Minibinder swaps against the Floricoccus penicillinase repressor

The target is the penicillinase repressor from Floricoccus, or possibly one domain of it. The site is mostly helical, combining a largely polar stretch near the N-terminus with a hydrophobic surface, fringed by charges, in the C-terminal half.

Target sequence: MQKINPKELEILDILWNKAVPMTSKDILEADSNLVMSTIQSTLKKLLKKELVVVDGITYSGTVLTRTYVPTLSQEEFVLNQYKGLDAKNLVSLLIANTDESNRKATISEIDKIVKEAKKSL

The binder has 72 residues and meets the site with two helices and the loop between them.

Starting sequence: SPNISPREAYRRAKALFPLLDVEHRYYAKAAEGVDDGLGGDPEANDIAVDLLTLMMIVRSKIRELEDYFRRQ

Predicted structure:
Amino acid sequence: MQKINPKELEILDILWNKAVPMTSKDILEADSNLVMSTIQSTLKKLLKKELVVVDGITYSGTVLTRTYVPTLSQEEFVLNQYKGLDAKNLVSLLIANTDESNRKATISEIDKIVKEAKKSL
Amino acid sequence: SPNISPREAYRRAKALFPLLDVEHRYYAKAAEGVDDGLGGDPEANDIAVDLLTLMMIVRSKIRELEDYFRRQ
């Protein structure tokens, strides 16, 4: 699969989590760390990669605007992107190594486990 | 212990999610500019994408456990 960047995946995650067609404004309202220019440029890249499509139009205030939906389910994306990565086992390992009382140690284990898993690919 | 209870797995998953987000944001910042050829770290890009993918799976696990508890 073509390489994806973090902003593209952040927008896909919003679309999957909301599970309804979304406008750029809906995406902006869902994540305070995004800005409209980034959303619009990232949607353009996702359209080109065929990871989203225009679903239709809806009202944003009194103006008709495009809605977007992902072309893959989240599960389909993970299977296509990470065939060699056992993501479910990795999540199980991370959960097992999470210590609610020691945030710093848990972050250190996340970094170690993720970096080691990448070497195994 | 080799097994943890569903309730303990839930508590740990809920604690894990925000920590994955902290790490994802750190590596996403280090990756800025990679897509445009402006000097970002390509390895950080891959790690950030992987961390965000793991966050999505953890969220799905949390929802699965919440459904399990609701049916109890």
């Amino acid at each position: 699969m073509q390489k994806i960047n973090p902003k593209e995946l952040e927008i896909l995650d919003i679309l999957w989590n909301k599970a309804v067609p979304m406008t750029s404004k809906d995406i902006l309202e869902a994540d305070s760390n995004l800005v409209m220019s980034t959303i619009q440029s990232t949607l353009k890249k996702l359209l080109k990669k065929e990871l989203v499509v225009v679903d239709g139009i809806t009202y944003s205030g009194t103006v008709l605007t495009r809605t977007y939906v992902p072309t893959l389910s989240q599960e389909e994306f993970v299977l296509n992107q990470y065939k060699g990565l056992d993501a479910k086992n990795l999540v199980s390992l991370l959960i097992a190594n999470t210590d609610e009382s020691n945030r710093k140690a848990t972050i250190s284990e996340i970094d170690k486990i993720v970096k080691e898993a990448k070497k195994s690919l | 212990s080799p097994n943890i209870s569903p309730r303990e797995a839930y508590r740990r998953a809920k604690a894990l999610f925000p920590l994955l987000d902290v790490e994802h944001r750190y590596y996403a910042k280090a990756a800025e500019g990679v897509d445009d050829g402006l000097g970002g770290d390509p390895e950080a890009n891959d790690i950030a994408v992987d961390l965000l993918t793991l966050m999505m799976i953890v969220r799905s696990k949390i929802r699965e456990l919440e459904d399990y508890f609701r049916r109890q």

All structures and changes in binding here come from a computational assessment of predicted interfaces, and none is measured. Each round applies its swaps to the best design so far, called the current lead.

Round 1. H24Y+N45Q. Binder His24, in helix 1, hydrogen-bonds to target Glu10, while binder Asn45, in helix 2, bonds to the target's Ile4 backbone and touches its Asn5. When the pair is modeled, the complex is stabilized, and this becomes the current lead. Tyr24 keeps the Glu10 bond, lies against target Pro6 and Glu10, and bonds to the Pro6 backbone. Gln45 trades its backbone bond for contact with Pro6. Fuller coverage of that proline may explain the gain.

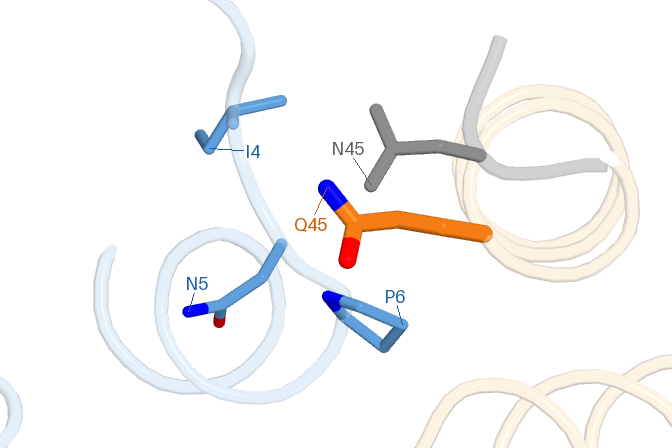
N45Q beside target Ile4, Asn5 and Pro6, with the old side chain gray, the new one orange and target residues blue. Only one of the repeated predictions is pictured each time, with dashes for its possible hydrogen bonds; a bond that most other predictions lack is treated as absent in the text.

Round 2. L16Y+R25Q. In helix 1, binder Leu16 rests against target Leu94 and Ile110, and binder Arg25 grazes target Asn33. These swaps yield a predicted binder far looser than the current lead. No reliable pose emerges, so new contacts cannot be read. Tyrosine may be too bulky for the leucine's place, though neither swap is tested alone.

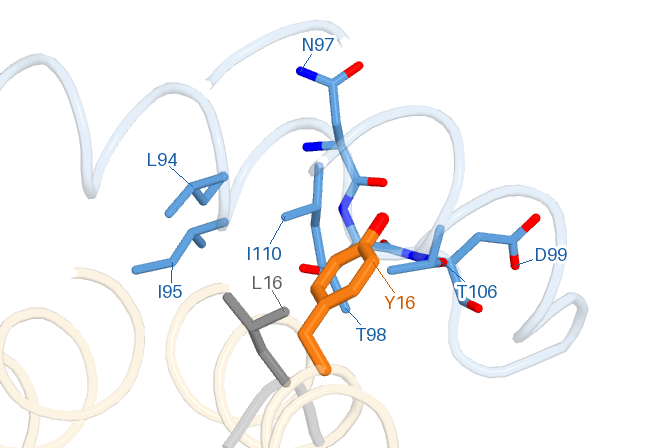
L16Y laid onto the earlier design's pose, near target Leu94, Ile95, Thr98 and Ile110.

Round 3. I4V+V49A. Binder Ile4, in the opening loop, skims target Ile95, while Val49 in binder helix 2 sits on target Ile4, Asn5 and Pro6. The model suggests that the pair severely hinders recognition of the target. The variant cannot be placed with confidence. Both side chains shrink, and losing the valine's broader contact is a plausible cause.

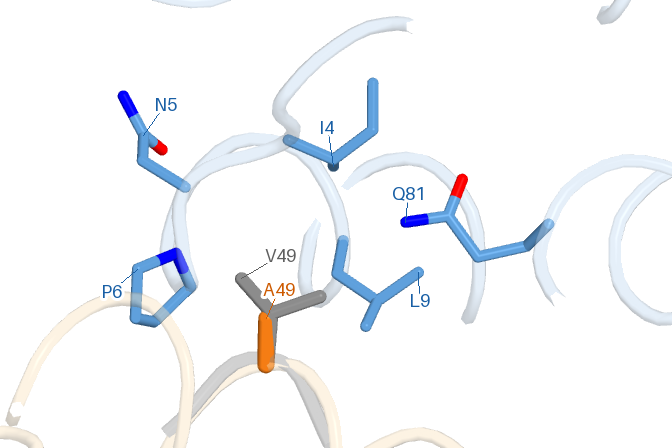
V49A with target Ile4, Asn5 and Pro6.

Round 4. S1Y+T53E. The binder's terminal Ser1 brushes target Ala96, and Thr53 in binder helix 2 leans on target Tyr82. With these swaps, predicted affinity falls sharply. The binding geometry is left uncertain. One possibility is that glutamate brings a poorly solvated charge among the target's Phe77, Val78 and Tyr82.

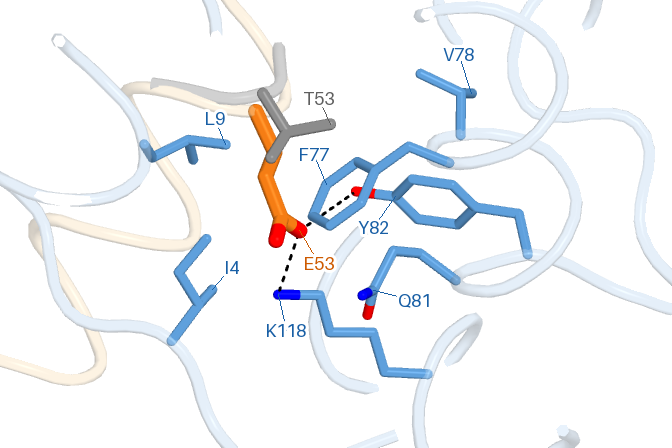
T53E with target Phe77, Val78, Gln81 and Tyr82.

Round 5. A15E+M56L. Binder Ala15, in helix 1, touches target Glu100, and binder Met56, in helix 2, spans target Leu9, Asp13, Trp16 and Gln74. When these swaps are modeled, the complex is destabilized. Leu56 keeps the same partners, but Glu15 sits close to the negative Glu100, and nearby helix 1 residues shed some packing. Charge repulsion is a likely contributor.

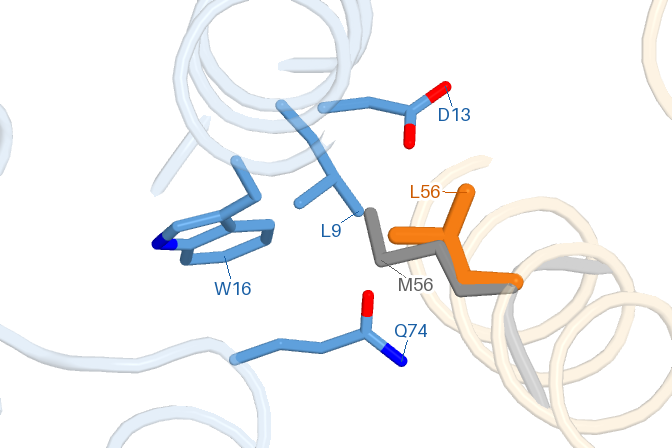
M56L with target Leu9, Asp13, Trp16 and Gln74.

Round 6. R12A+L20A. In helix 1, binder Arg12 lies along target Ile95 and Thr98 and bonds to the target's Ala96 backbone, while binder Leu20 meets target Ile110. The pair is predicted to yield a looser binder. The pose moves, bringing Ala12 to target Glu109 and Ile113 and Ala20 to target Leu94. The larger side chains probably help hold helix 1 in register.

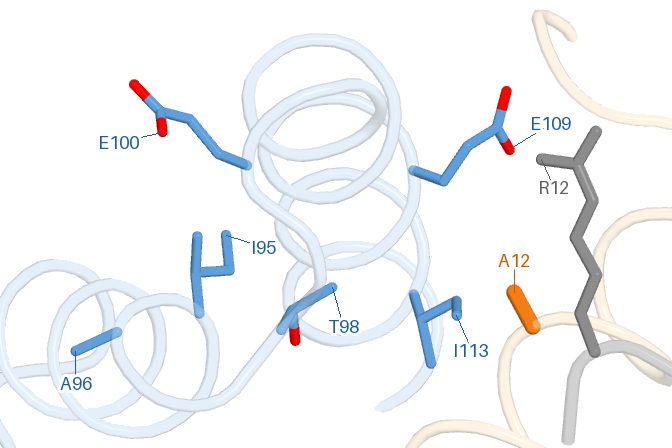
R12A with target Ile95, Ala96, Thr98, Glu109 and Ile113.

Round 7. D46S+I57A. In helix 2, binder Asp46 forms a salt bridge with target Lys3, and binder Ile57 nestles among target Val78, Ala87 and Val91. Modeling suggests that recognition suffers greatly. Ser46 only grazes target Lys118, and Ala57 reaches Val91 alone. The lost charge pair and the underfilled hydrophobic patch could both contribute.

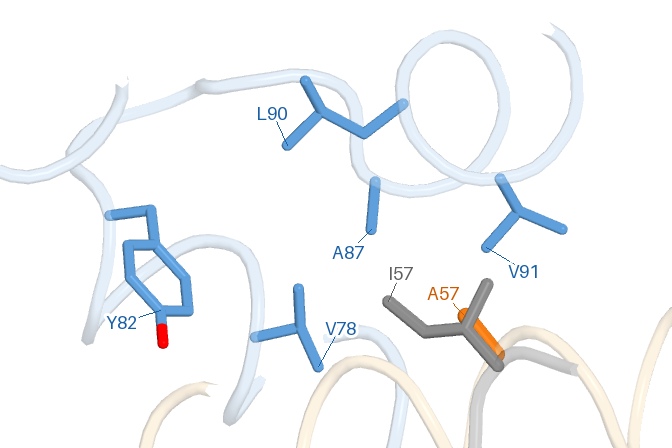
I57A with target Val78, Ala87 and Val91.

Round 8. R11Y+L19Q. In helix 1, binder Arg11 has marginal contact with target Glu100, and binder Leu19 covers target Arg103, Thr106 and Ile107. With this pair, computed affinity stays about where it was, and the current lead is kept. Tyr11 finds no lasting partner, and Gln19 only skims the leucine's neighbors. This patch appears to tolerate a neutral polar side chain.

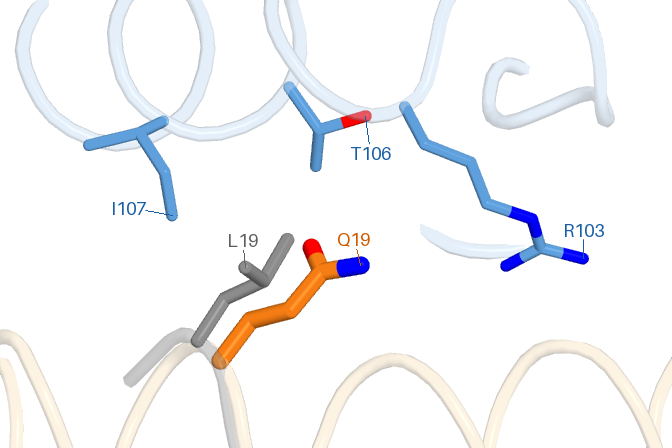
L19Q with target Arg103, Thr106 and Ile107.

Round 9. A13E+I57M. Binder Ala13, in helix 1, sits against target Ile95, and binder Ile57 against target Val78, Ala87 and Val91. When both swaps are modeled, the complex is strongly destabilized. The binder shifts, leaving Glu13 and Met57 in faint contact with target Ile113 and Ala117, respectively, and binder Arg12 loses its backbone bond. A charge facing Ile95, or a longer chain at 57, may disrupt the fit.

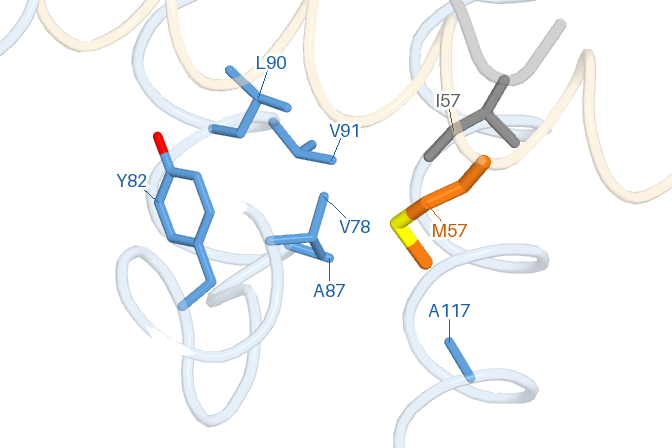
I57M with target Val78, Ala87, Val91 and Ala117.

Round 10. M56I+F69L. Binder Met56 contacts target Leu9, Asp13, Trp16 and Gln74, while Phe69, late in binder helix 2, has no consistent target contact. The swaps yield a tighter predicted binder, which becomes the current lead. Ile56 keeps its partners except Trp16, Leu69 stays off the interface, and binder Ile57 gains target Tyr82. A branched, less flexible side chain at 56 may seat the helix better, although an indirect effect of Leu69 is possible.

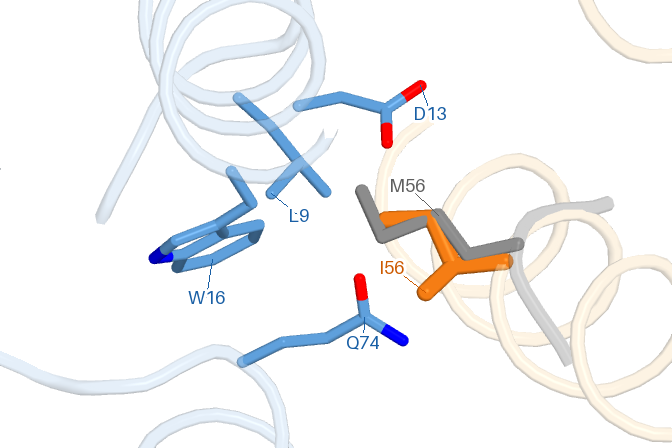
M56I with target Leu9, Asp13, Trp16 and Gln74.

Round 11. A28R+K61Y. Binder Ala28, in helix 1, touches target Pro6, and binder Lys61, in helix 2, lies across target Val91 and Ile95. The model suggests that recognition is essentially unaffected, so neither swap is kept. Arg28 forms a salt bridge with target Glu10, but Tyr61 touches only Ile95 and binder Tyr24 loses its bond to the Pro6 backbone. Gains and losses may cancel.

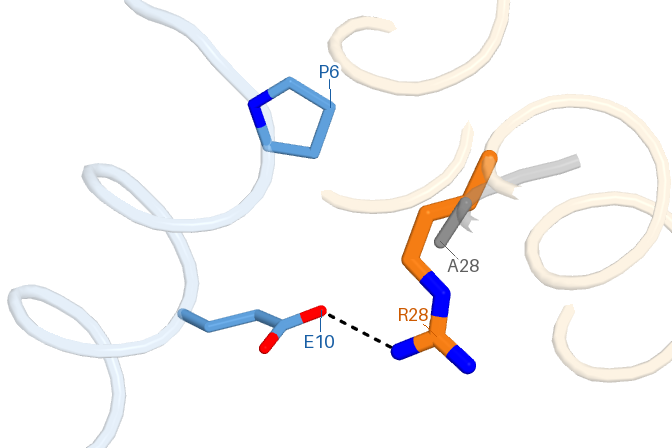
A28R with target Pro6 and Glu10.

Round 12. L19D+R59S. Binder Leu19 now rests on target Arg103 and Ile107, and Arg59 in binder helix 2 pairs with target Asp13. With these swaps, expected affinity drops steeply. There is no dependable pose to inspect. Aspartate may be unwelcome beside hydrophobic Ile107 despite the nearby arginine, and serine cannot replace the salt bridge.

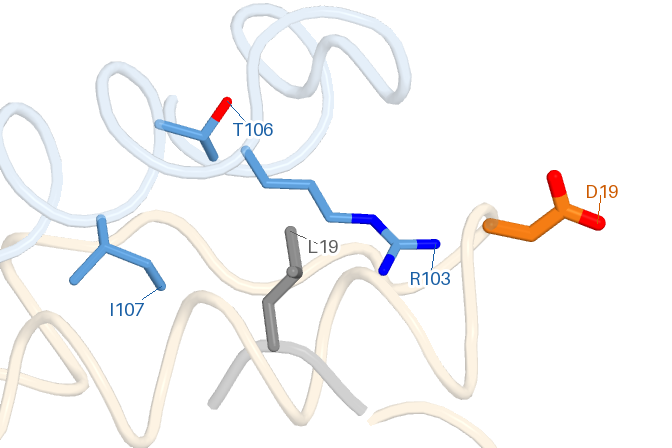
L19D laid onto the earlier design's pose, near target Arg103, Thr106 and Ile107.

Round 13. P18A+L19I. Binder Pro18, within helix 1, makes no persistent target contact, while its neighbor Leu19 meets target Arg103 and Ile107. When the pair is modeled, the complex is stabilized, and the variant becomes the current lead. Ile19 adds target Thr106 and Ala18 stays off the target, though some contacts elsewhere lapse. Replacing proline may steady the helix and isoleucine may fit better, but the effects cannot be separated.

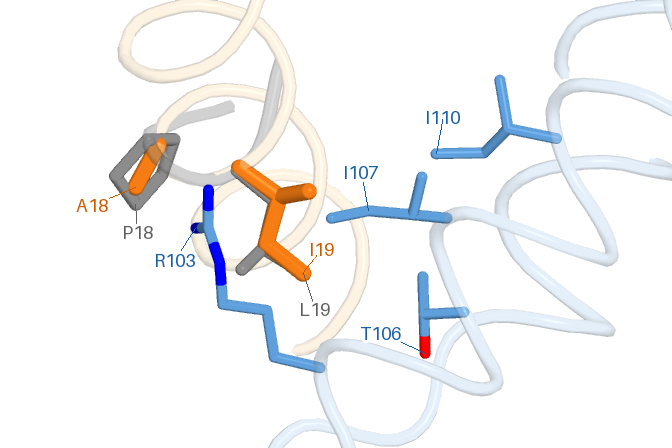
P18A+L19I with target Arg103, Thr106, Ile107 and Ile110.

Round 14. D50A+L52M. In helix 2, binder Asp50 hydrogen-bonds to target Tyr82 and pairs with target Lys118, while binder Leu52 touches target Leu9 and Glu10. These swaps are predicted to yield a much looser binder. Ala50 meets target Val114, Met52 adds target Asp13, and nearby binder residues gain hydrophobic contacts. The extra packing apparently cannot make up for the aspartate's polar bonds.

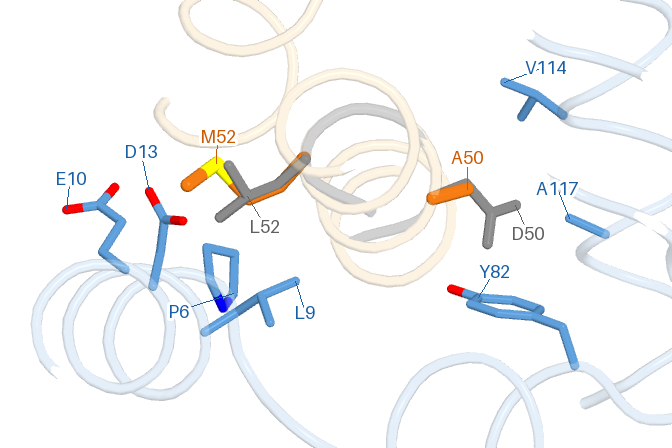
D50A+L52M with target Leu9, Glu10, Asp13, Tyr82 and Val114.

Round 15. R59N+K61V. Binder Arg59 forms a salt bridge with target Asp13, and binder Lys61 leans on target Val91. Modeling suggests little effect on recognition, and the current lead stands. Asn59 merely brushes target Asn17, while Val61 contacts target Lys88 and Val91. Either the bridge is dispensable or new packing offsets its loss.

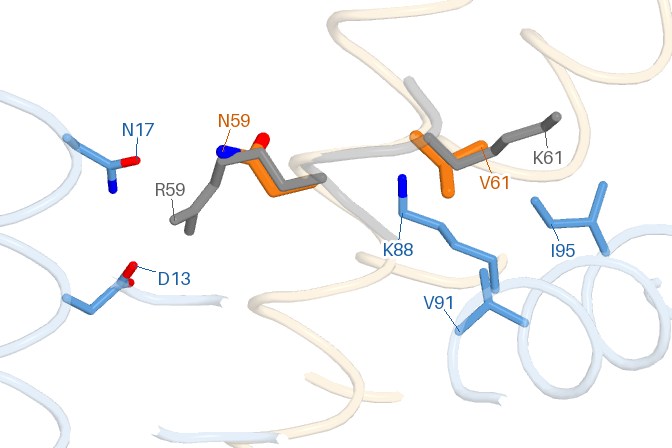
R59N+K61V with target Asp13, Asn17, Lys88 and Val91.

Round 16. A9I+R12D. In helix 1, binder Ala9 grazes target Ile95, while binder Arg12 lies against that residue and bonds to the target's Ala96 backbone. With this pair, predicted affinity falls a long way. No trustworthy placement results. Aspartate lacks arginine's reach and hydrogen-bond donors, which may matter, and Ile9 could add crowding.

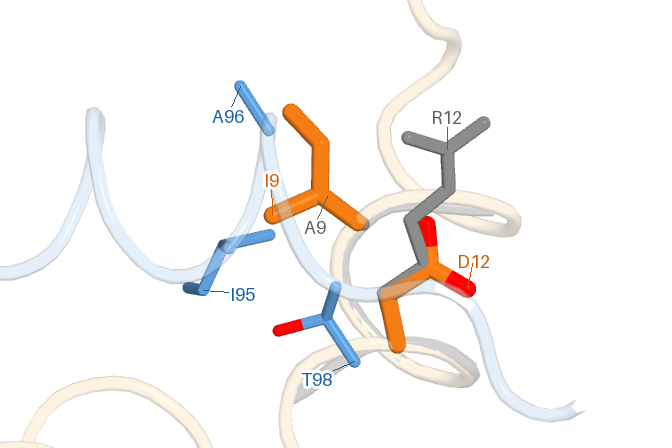
A9I+R12D laid onto the earlier design's pose, near target Ile95, Ala96 and Thr98.

Round 17. Y24H+K61Y. Binder Tyr24 covers target Pro6 and Glu10 and hydrogen-bonds to the latter, while binder Lys61 touches target Val91. When these swaps are modeled, the complex is destabilized. His24 retains only its packing against Glu10, and Tyr61 reaches target Val91 and Ile95. Since K61Y is part of a neutral pair in round 11, losing Tyr24 seems the likelier cause.

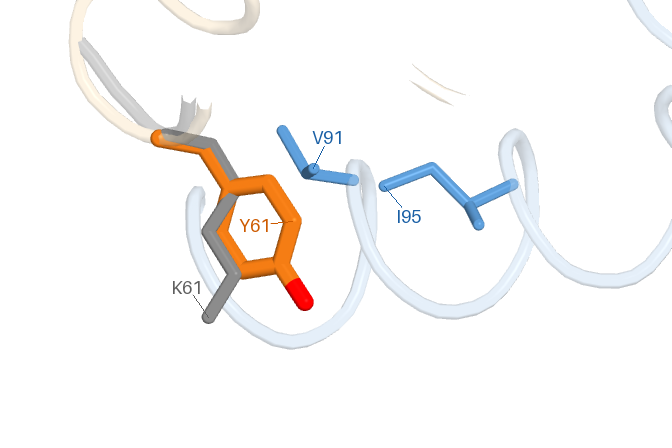
K61Y with target Val91 and Ile95.

The best design overall is the lead from round 13, carrying P18A+L19I+H24Y+N45Q+M56I+F69L. It is predicted to bind far better than the start, and its interface is modeled with confidence.

Final sequence: SPNISPREAYRRAKALFAILDVEYRYYAKAAEGVDDGLGGDPEAQDIAVDLLTLMIIVRSKIRELEDYLRRQ

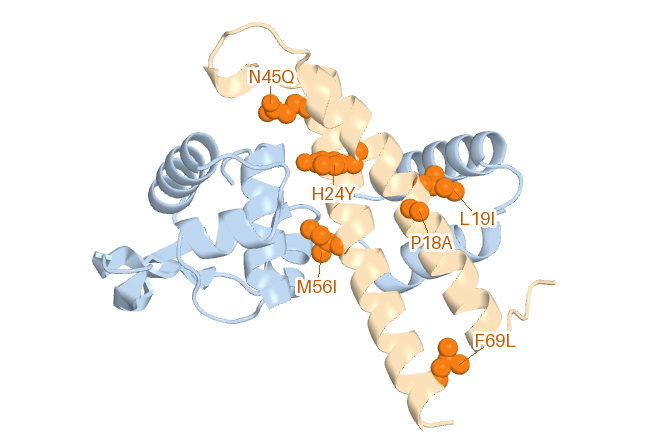
The final complex, with the target pale blue, the binder pale orange and side chains that differ from the start as orange spheres.

Because every round pairs its swaps, preferences at single positions are inferences. On binder helix 1, the predictions favor a long hydrogen-bond donor, Arg12, at the target's Ala96 backbone, a small Ala13 against target Ile95, and aliphatic residues at 16, 19 and 20 over target Leu94, Ile107 and Ile110. They also favor helix-friendly Ala18, and Tyr24 across target Pro6 and Glu10.

On binder helix 2, they favor Gln45 and Val49 by target Asn5 and Pro6, acidic Asp50 for target Tyr82 and Lys118, and a compact, neutral Thr53. Branched hydrophobic chains suit binder positions 56, facing target Leu9, and 57, facing target Val78 and Val91. Binder positions 11, 28, 59 and 61 appear more permissive.

The predictions argue against acidic side chains at binder positions 12, 13, 15, 19 and 53, a bulky aromatic at 16, and trimming 12, 20, 49, 50 or 57 to alanine.